Researcher: The target is a bacterial PpiC domain-containing protein, possibly just one domain of it, and the binder is a helical minibinder of 92 residues.

Target sequence: MTMKNEPDHIQVQHILIAFSGSLPGQPVKRNQEQARALAYDLLKQAQEGADFDALVRNYTDDQAPGIYGMSNLGVSPARGEYPRNQMVAAFGDTGFPLEVGQVGIADYDPRTSPYGWHIVKRLK

Starting binder: SEEEIKKLLNEMAEFIIEVAEKIYDEEEKKVVKEKLKGKEVTFQHILLALKGVMKKLGLEKDYKKLHEELPEGVDQKEFLEKAKKKIKEKLQ

Here is the predicted structure of the unmutated complex.
């Protein structure tokens, strides 16, 4: 997959599933294994057609509605967009290859997704 | 400019750590420093850290309103200045 085949601009919505000790100042009781299990359950529900906005409101450890516009690398941001390199790396890495309406997941990684799992739906 | 935004984000990270020293317990302070200190800080890293300190200060509604403005086109500098102002007012 090359950057040339990705869109210049996207809008995504996401659910963050964090774990104990991953978020500054926000207590989360689940451990990493529980977070992964919940994240993959939510991915399955979303891919099976569950109301994604409701899933965000009910589960996100970030802030609902969790909608972000992004511009790709080397692209000037449009209004309401933020450069891809100003977001968590896994966020853009998951979002830009998605087709509109598709849902993907970014796994926890201490370097590229340090807060936990992100379930990402491309809205535009 | 990209350089101006990087400087602003670093300054904001330092501010957040300073606030955390005042309001967080030892484990929370450790997490904030681990996520923000000595690393290249992105806007999204700052958003998550700001949510934490604003929630602790009783500013959860203020954070939600600011966050809802992001897709409407509030620039990063304006967002961060508003958040910082709210935090400073609460601490005074």
């Amino acid at each position: 997959m090359t950057m040339k085949n990705e869109p210049d601009h996207i809008q995504v919505q996401h659910i963050l599933i964090a774990f104990s000790g991953s978020l500054p100042g926000q207590p989360v009781k689940r451990n990493q294994e529980q977070a992964r299990a919940l994240a993959y359950d939510l991915l399955k529900q979303a891919q099976e057609g569950a109301d994604f906005d409701a899933l965000v409101r009910n589960y996100t450890d970030d802030q609902a509605p969790g909608i972000y516009g992004m511009s790709n690398l080397g692209v000037s941001p449009a209004r309401g967009e933020y450069p891809r390199n100003q977001m968590v790396a896994a966020f853009g890495d998951t979002g830009f290859p998605l087709e509109v309406g598709q849902v993907g997941i970014a796994d926890y990684d201490p370097r590229t997704s340090p807060y936990g799992w992100h379930i990402v739906k491309r809205l535009k | 400019s990209e350089e101006e935004i990087k400087k602003l984000l670093n300054e904001m990270a330092e501010f957040i750590i300073e606030v955390a020293e005042k309001i967080y317990d030892e484990e929370e302070k450790k997490v904030v420093k681990e996520k923000l200190k000595g690393k290249e800080v992105t806007f999204q890293h700052i958003l998550l850290a700001l949510k934490g300190v604003m929630k602790k200060l009783g500013l959860e509604k203020d954070y939600k309103k600011l966050h809802e403005e992001l897709p409407e086109g509030v620039d990063q500098k304006e967002f961060l200045e508003k958040a910082k102002k709210k935090i400073k007012e609460k601490l005074q």

Where does the binder sit?

Modeller: Mostly against target loops, around Pro24, Asp62 and Gln63, Tyr82 to Val88, and Tyr115. Every structure and outcome here comes from computational prediction, with nothing measured in a lab.

Researcher: What happens on changing binder phenylalanine 43 to methionine?

Modeller: Phe43, in helix 3, rests against target Tyr82 and hydrogen-bonds through its backbone to target Gln86. The edit is predicted to destabilize the complex. Methionine keeps those contacts, but binder Leu70 and Val74 lose hold of Tyr82, so the ring may help organize this corner. The starting design remains the template, meaning the best so far.

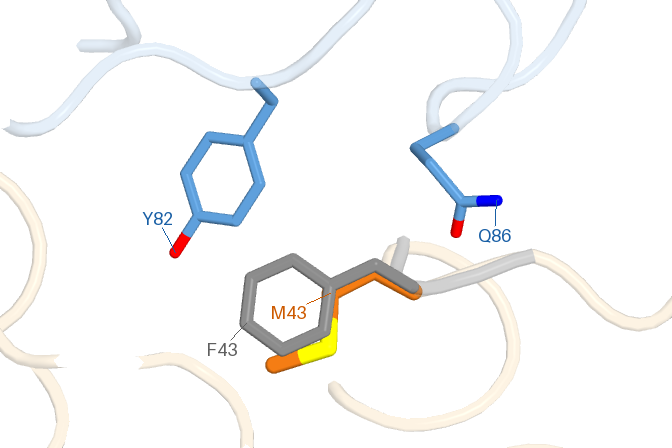
Phenylalanine 43 to methionine beside target Tyr82 and Gln86, with the old side chain gray, the new one orange and target residues blue. Dashes in these pictures mark polar contacts in a single prediction; the text counts only contacts that most of the models share.

Researcher: And lysine 35 to alanine, with tyrosine 63 to phenylalanine?

Modeller: Lys35, in helix 2, touches target Ser22 and Tyr115 and hydrogen-bonds to the Pro114 backbone. Binder Tyr63, in helix 4, meets target Gln63. The modelled interaction gets much weaker. Phe63 keeps its contact, while Ala35 only grazes target Pro24. Losing lysine's reach is the likelier cause, though neither edit is tested alone.

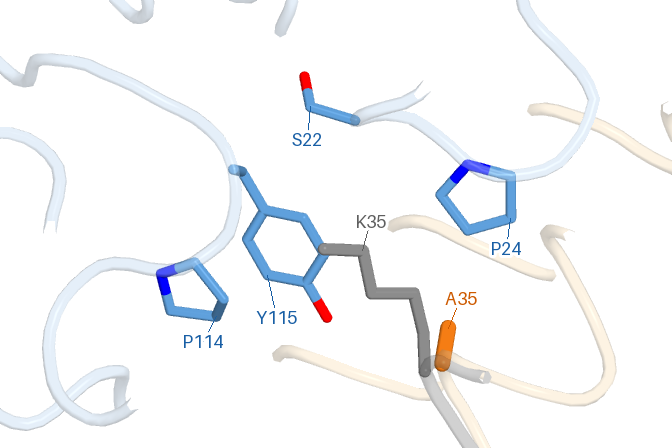
Lysine 35 to alanine, with target Ser22, Pro24, Pro114 and Tyr115.

Researcher: What about phenylalanine 43 to glutamine and glutamine 44 to aspartate?

Modeller: Next to Phe43 and its contact with target Tyr82, binder Gln44 lies against target Met87 and Val88, bonding to the Gln86 and Val88 backbones. This pair is predicted to destabilize the complex greatly. Gln43 keeps its partners, but Asp44 loses the backbone bond to Gln86. A shorter, charged residue may fit poorly beside that hydrophobic surface.

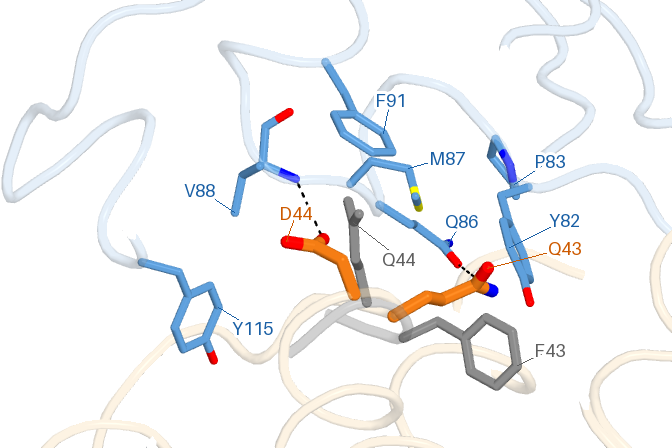
Phenylalanine 43 to glutamine and glutamine 44 to aspartate, near target Tyr82, Gln86, Met87 and Val88.

Researcher: How does lysine 51 to asparagine fare?

Modeller: Lys51, in helix 3, contacts target Gln26 and Asp62, bonding to the latter's backbone. The modelled interaction gets stronger, and this variant becomes the template. Asn51 only brushes the target, while binder Pro71 gains contact with target Ile67. The contacts offer no clear explanation.

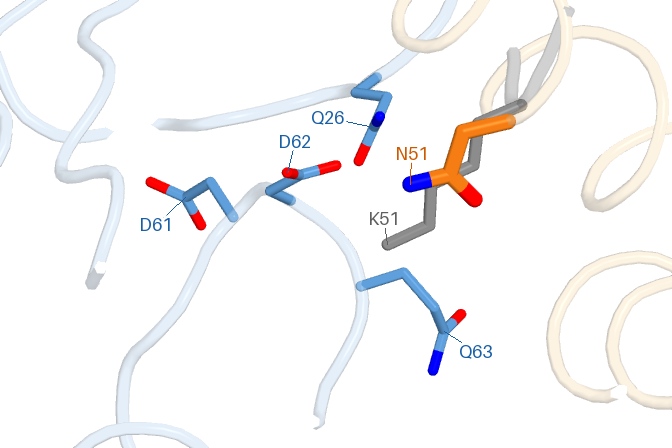
Lysine 51 to asparagine, with target Gln26, Asp61, Asp62 and Gln63.

Researcher: Valine 31 to glutamine, together with histidine 45 to phenylalanine?

Modeller: Val31, in helix 2, touches target Gly21 and Pro24, and binder His45, in helix 3, touches target Tyr115. Predicted stability is about unchanged, so the template stays. Gln31 skims the target, while Phe45 and binder Leu48 pick up Pro24, perhaps offsetting the lost packing.

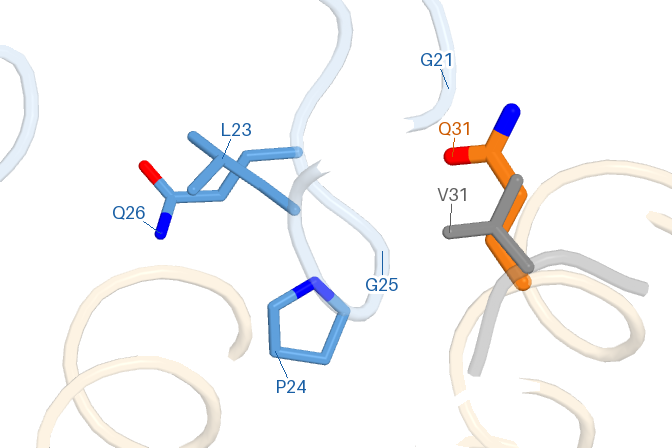
Valine 31 to glutamine, beside target Gly21 and Leu23 to Gln26.

Researcher: And proline 71 to glutamine?

Modeller: Pro71, in helix 4, leans on target Ile67. The modelled interaction weakens. Gln71 bonds to the Ile67 backbone, but nearby contacts rearrange, and binder Val74 loses its bond to target Tyr82. Proline's rigidity may hold this segment in place.

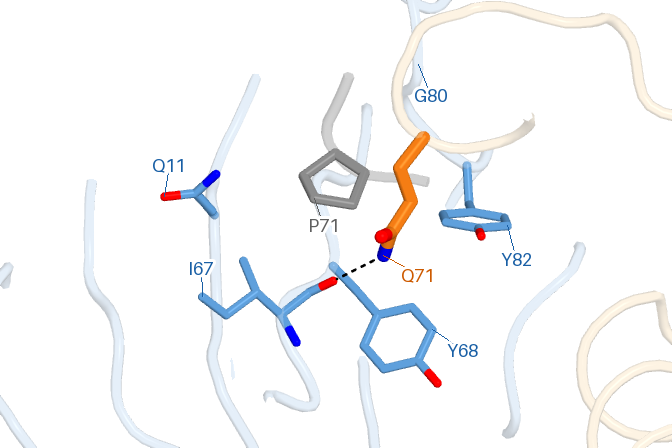
Proline 71 to glutamine, with target Ile67, Tyr68 and Tyr82.

Researcher: What if histidine 45 to phenylalanine comes with histidine 67 to aspartate?

Modeller: His45 meets target Tyr115, and His67, in helix 4, lies on target Gln63 and Gly66. The prediction is a sharply destabilized complex. Phe45 adds target Pro24, Asp67 bonds to Gln63 but leaves Gly66, and binder Lys35 loses target Pro114 and Tyr115. Since Phe45 is tolerated in the earlier pairing, suspicion falls on the small, charged aspartate.

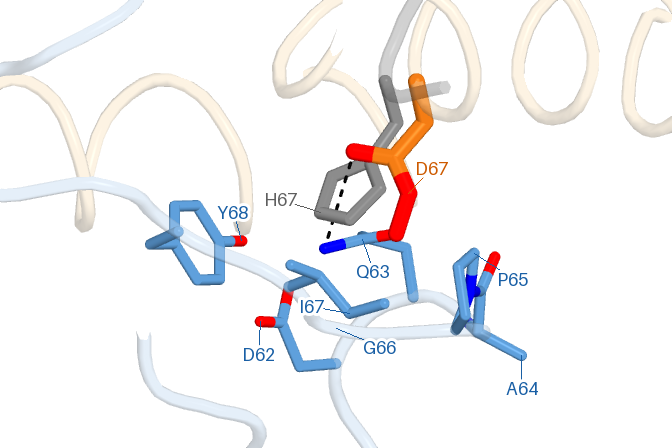
Histidine 67 to aspartate, along target Asp62 to Tyr68.

Researcher: Phenylalanine 43 to glutamine, this time with lysine 64 to glutamate?

Modeller: Phe43 sits against target Tyr82 and Gln86, and binder Lys64, in helix 4, against target Gln63. The modelled interaction holds about level, and neither edit is kept. Gln43 retains its packing, while Glu64 forms a salt bridge with target Arg57. That gain may balance hydrogen bonds lost elsewhere.

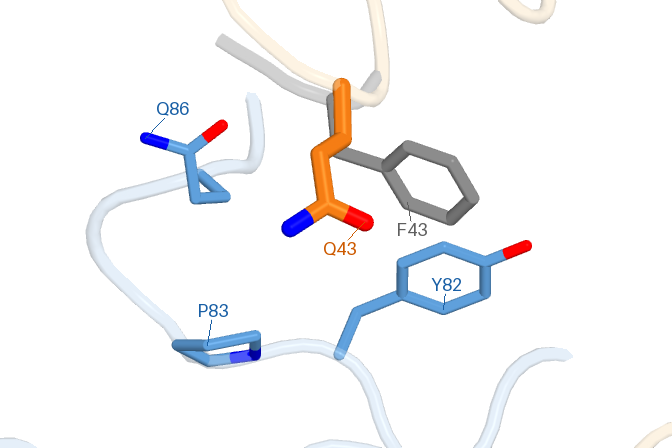
Phenylalanine 43 to glutamine, with target Tyr82, Pro83 and Gln86.

Researcher: What comes of threonine 42 to glutamate plus leucine 48 to phenylalanine?

Modeller: Thr42, in a loop, touches target Gln86, and Leu48, in helix 3, touches target Asp62 and Tyr115. Together the edits are predicted to stabilize the complex, and both enter the template. Each keeps those partners, and Phe48 also reaches target His14, Leu23 and His118. The ring plausibly fills a recess better, although Glu42 may contribute.

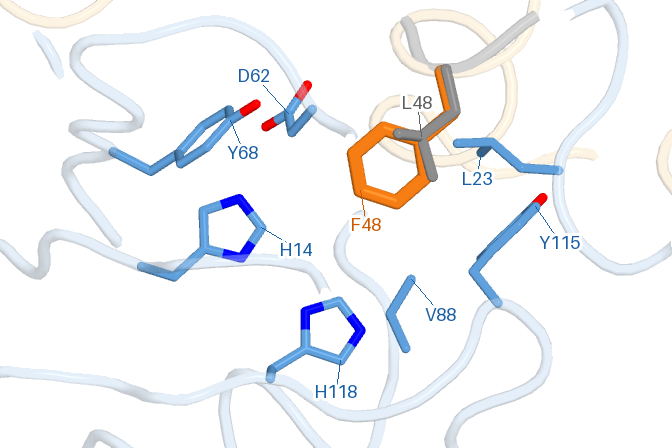
Leucine 48 to phenylalanine, among target His14, Leu23, Asp62, Tyr115 and His118.

Researcher: And valine 31 to threonine with proline 71 to arginine?

Modeller: Val31 contacts target Gly21 and Pro24, and binder Pro71 contacts target Ile67. The modelled interaction gets weaker. Thr31 bonds to the Gly21 backbone and Arg71 still meets Ile67, but binder His67 loses its bonds to the target backbone. Removing proline may again unsettle helix 4.

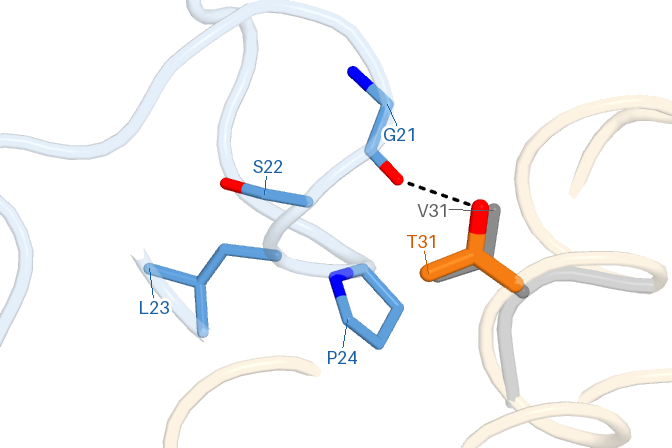
Valine 31 to threonine, beside target Gly21 to Pro24.

Researcher: What about isoleucine 5 to leucine?

Modeller: Ile5, in helix 1, hardly reaches target Gln86. Predicted stability stays much the same, as does the template. Leucine is equally peripheral, which probably explains it.

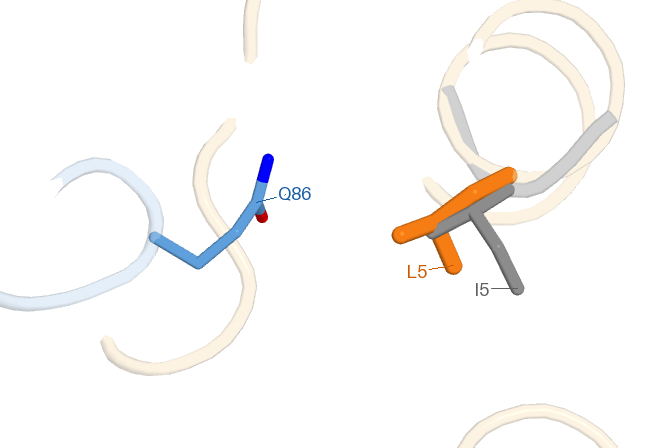
Isoleucine 5 to leucine, near target Gln86.

Researcher: Glutamate 28 to glutamine, with lysine 35 to isoleucine?

Modeller: Glu28, in helix 2, bonds to the backbone of target Gly25, while Lys35 spans target Ser22, Pro114 and Tyr115. This variant is predicted to destabilize the complex. Gln28 merely grazes Gly25, and Ile35 lies on target Pro24 and Tyr115 without bonding to Pro114. Either lost hydrogen bond could matter.

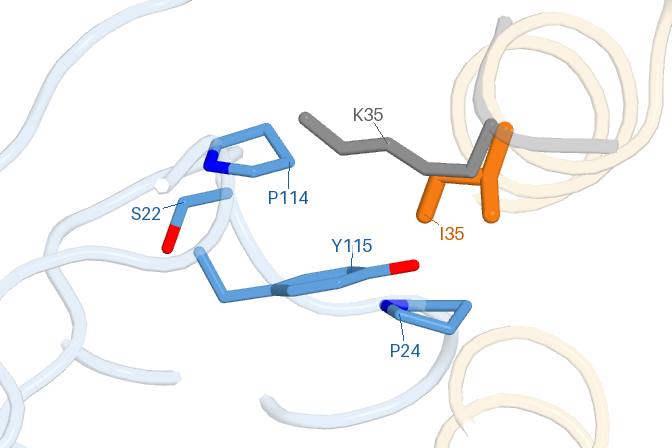
Lysine 35 to isoleucine, with target Ser22, Pro24, Pro114 and Tyr115.

Researcher: How does phenylalanine 43 to tryptophan do?

Modeller: Phe43 still nestles against target Tyr82 and Gln86. The modelled interaction becomes far weaker. Tryptophan keeps both and adds a bond to Gln86, yet binder His45 and His67 lose bonds to target Tyr115 and Gln63, respectively. Its bulk may nudge the binder out of position.

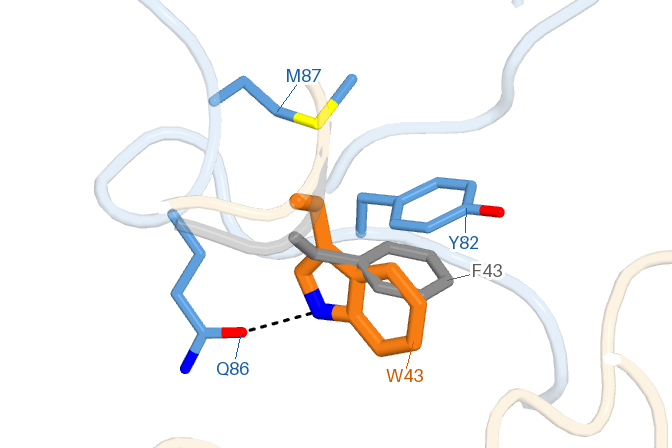
Phenylalanine 43 to tryptophan, with target Tyr82, Gln86 and Met87.

Researcher: And alanine 49 to glutamine?

Modeller: Ala49, in helix 3, has no consistent target partner. The complex is predicted to be about as stable, so the template is unchanged. Gln49 hydrogen-bonds to target Tyr115, but such a bond may only repay the cost of displacing water.

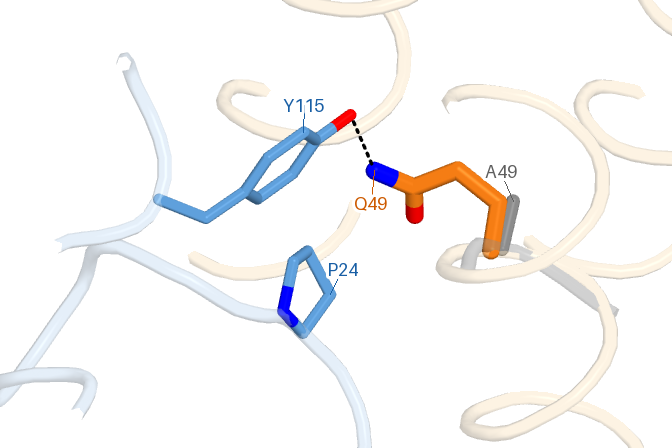
Alanine 49 to glutamine, near target Pro24 and Tyr115.

Researcher: What of glutamate 28 to aspartate with phenylalanine 48 to tyrosine?

Modeller: Glu28 bonds to target Gly25, and Phe48 occupies the recess by target His14 and His118. The modelled interaction weakens. Asp28 keeps its bond, while Tyr48 gains target Leu16 but loses both histidines. The hydroxyl may suit the recess poorly, though the shorter Asp28 could also be responsible.

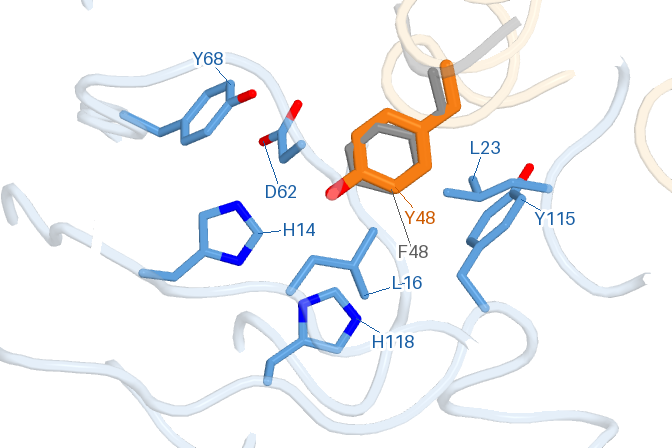
Phenylalanine 48 to tyrosine, among target His14, Leu16, Leu23, Asp62, Tyr115 and His118.

Researcher: Valine 31 to glutamine on its own?

Modeller: Val31 rests on target Gly21 and Pro24. The modelled interaction is essentially unchanged, and valine stays. Glutamine covers the same residues, suggesting a fairly tolerant position.

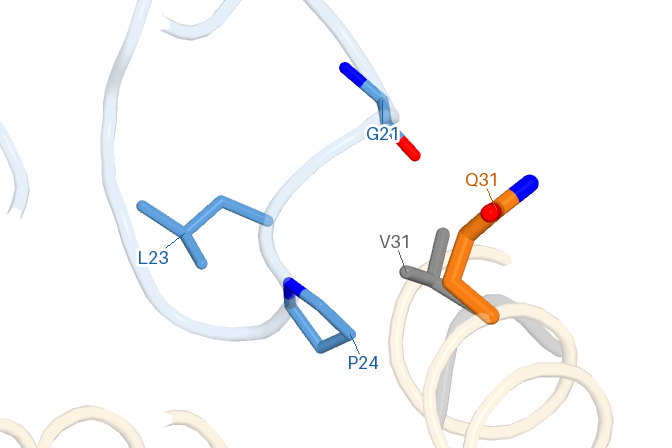
Valine 31 to glutamine, with target Gly21, Leu23 and Pro24.

Researcher: And glutamate 28 to aspartate with lysine 64 to threonine?

Modeller: Glu28 bonds to target Gly25, and Lys64 touches target Gln63. These edits are predicted to destabilize the complex. Asp28 touches Gly25 without bonding, Thr64 bonds to Gln63, and binder His67 loses its bonds to the target backbone. Both Asp28 variants fare worse, hinting that length matters, but neither isolates it.

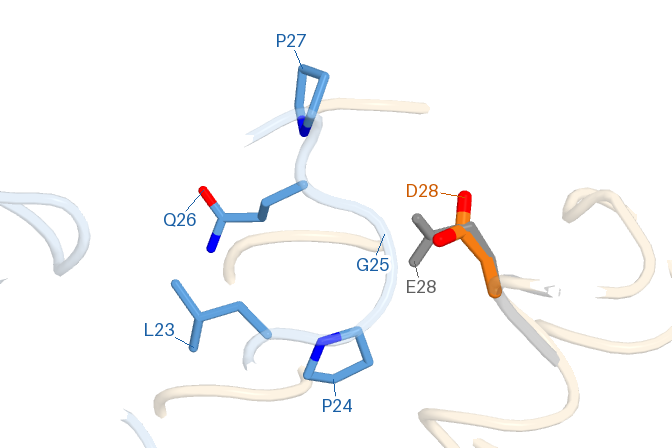
Glutamate 28 to aspartate, along target Leu23 to Pro27.

Researcher: What about alanine 49 to glutamine combined with histidine 67 to phenylalanine?

Modeller: Ala49 lacks a steady partner, while His67 lies across target Gln63, Pro65, Gly66 and Tyr68, bonding to the Gln63 and Gly66 backbones. The modelled interaction gets stronger, and both edits join the template. Phe67 covers the same surface without those bonds, and Gln49 touches target Pro24 and bonds to Tyr115. Since Gln49 alone is neutral, the hydrophobic ring probably makes the difference, perhaps in cooperation with it.

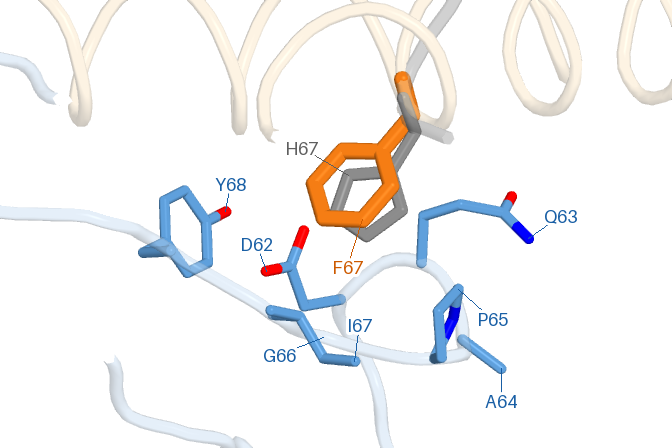
Histidine 67 to phenylalanine, along target Asp62 to Tyr68.

Researcher: Which design is best overall?

Modeller: That one, with a modelled interaction far stronger than at the start. It carries threonine 42 to glutamate, leucine 48 to phenylalanine, alanine 49 to glutamine, lysine 51 to asparagine and histidine 67 to phenylalanine.

Final binder: SEEEIKKLLNEMAEFIIEVAEKIYDEEEKKVVKEKLKGKEVEFQHILFQLNGVMKKLGLEKDYKKLFEELPEGVDQKEFLEKAKKKIKEKLQ

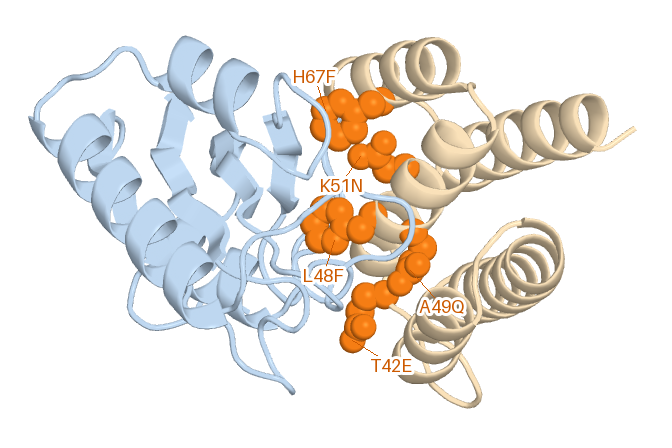
The whole final complex, with the target pale blue, the binder pale orange and side chains that differ from the start as orange spheres.

Researcher: So what does this target want from a binder?

Modeller: The predictions favor phenylalanine at binder position 43 against target Tyr82, at 48 by target His14 and His118, and at 67 across the target surface from Gln63 to Tyr68. Around these rings they favor long polar side chains that reach the target's backbone: binder Glu28 to Gly25, Lys35 to Pro114 and Gln44 to Val88. They also prefer asparagine to lysine at 51, and proline at 71, while positions 5 and 31 allow some variation.

They disfavor methionine and especially tryptophan at 43. With less certainty, because the edits come in pairs, they also argue against aspartate at 28, 44 or 67, tyrosine at 48 and nonpolar replacements for Lys35. An added hydrogen bond often brings no predicted gain, so the better guide is a side chain that fits its patch while leaving the rest of the interface seated.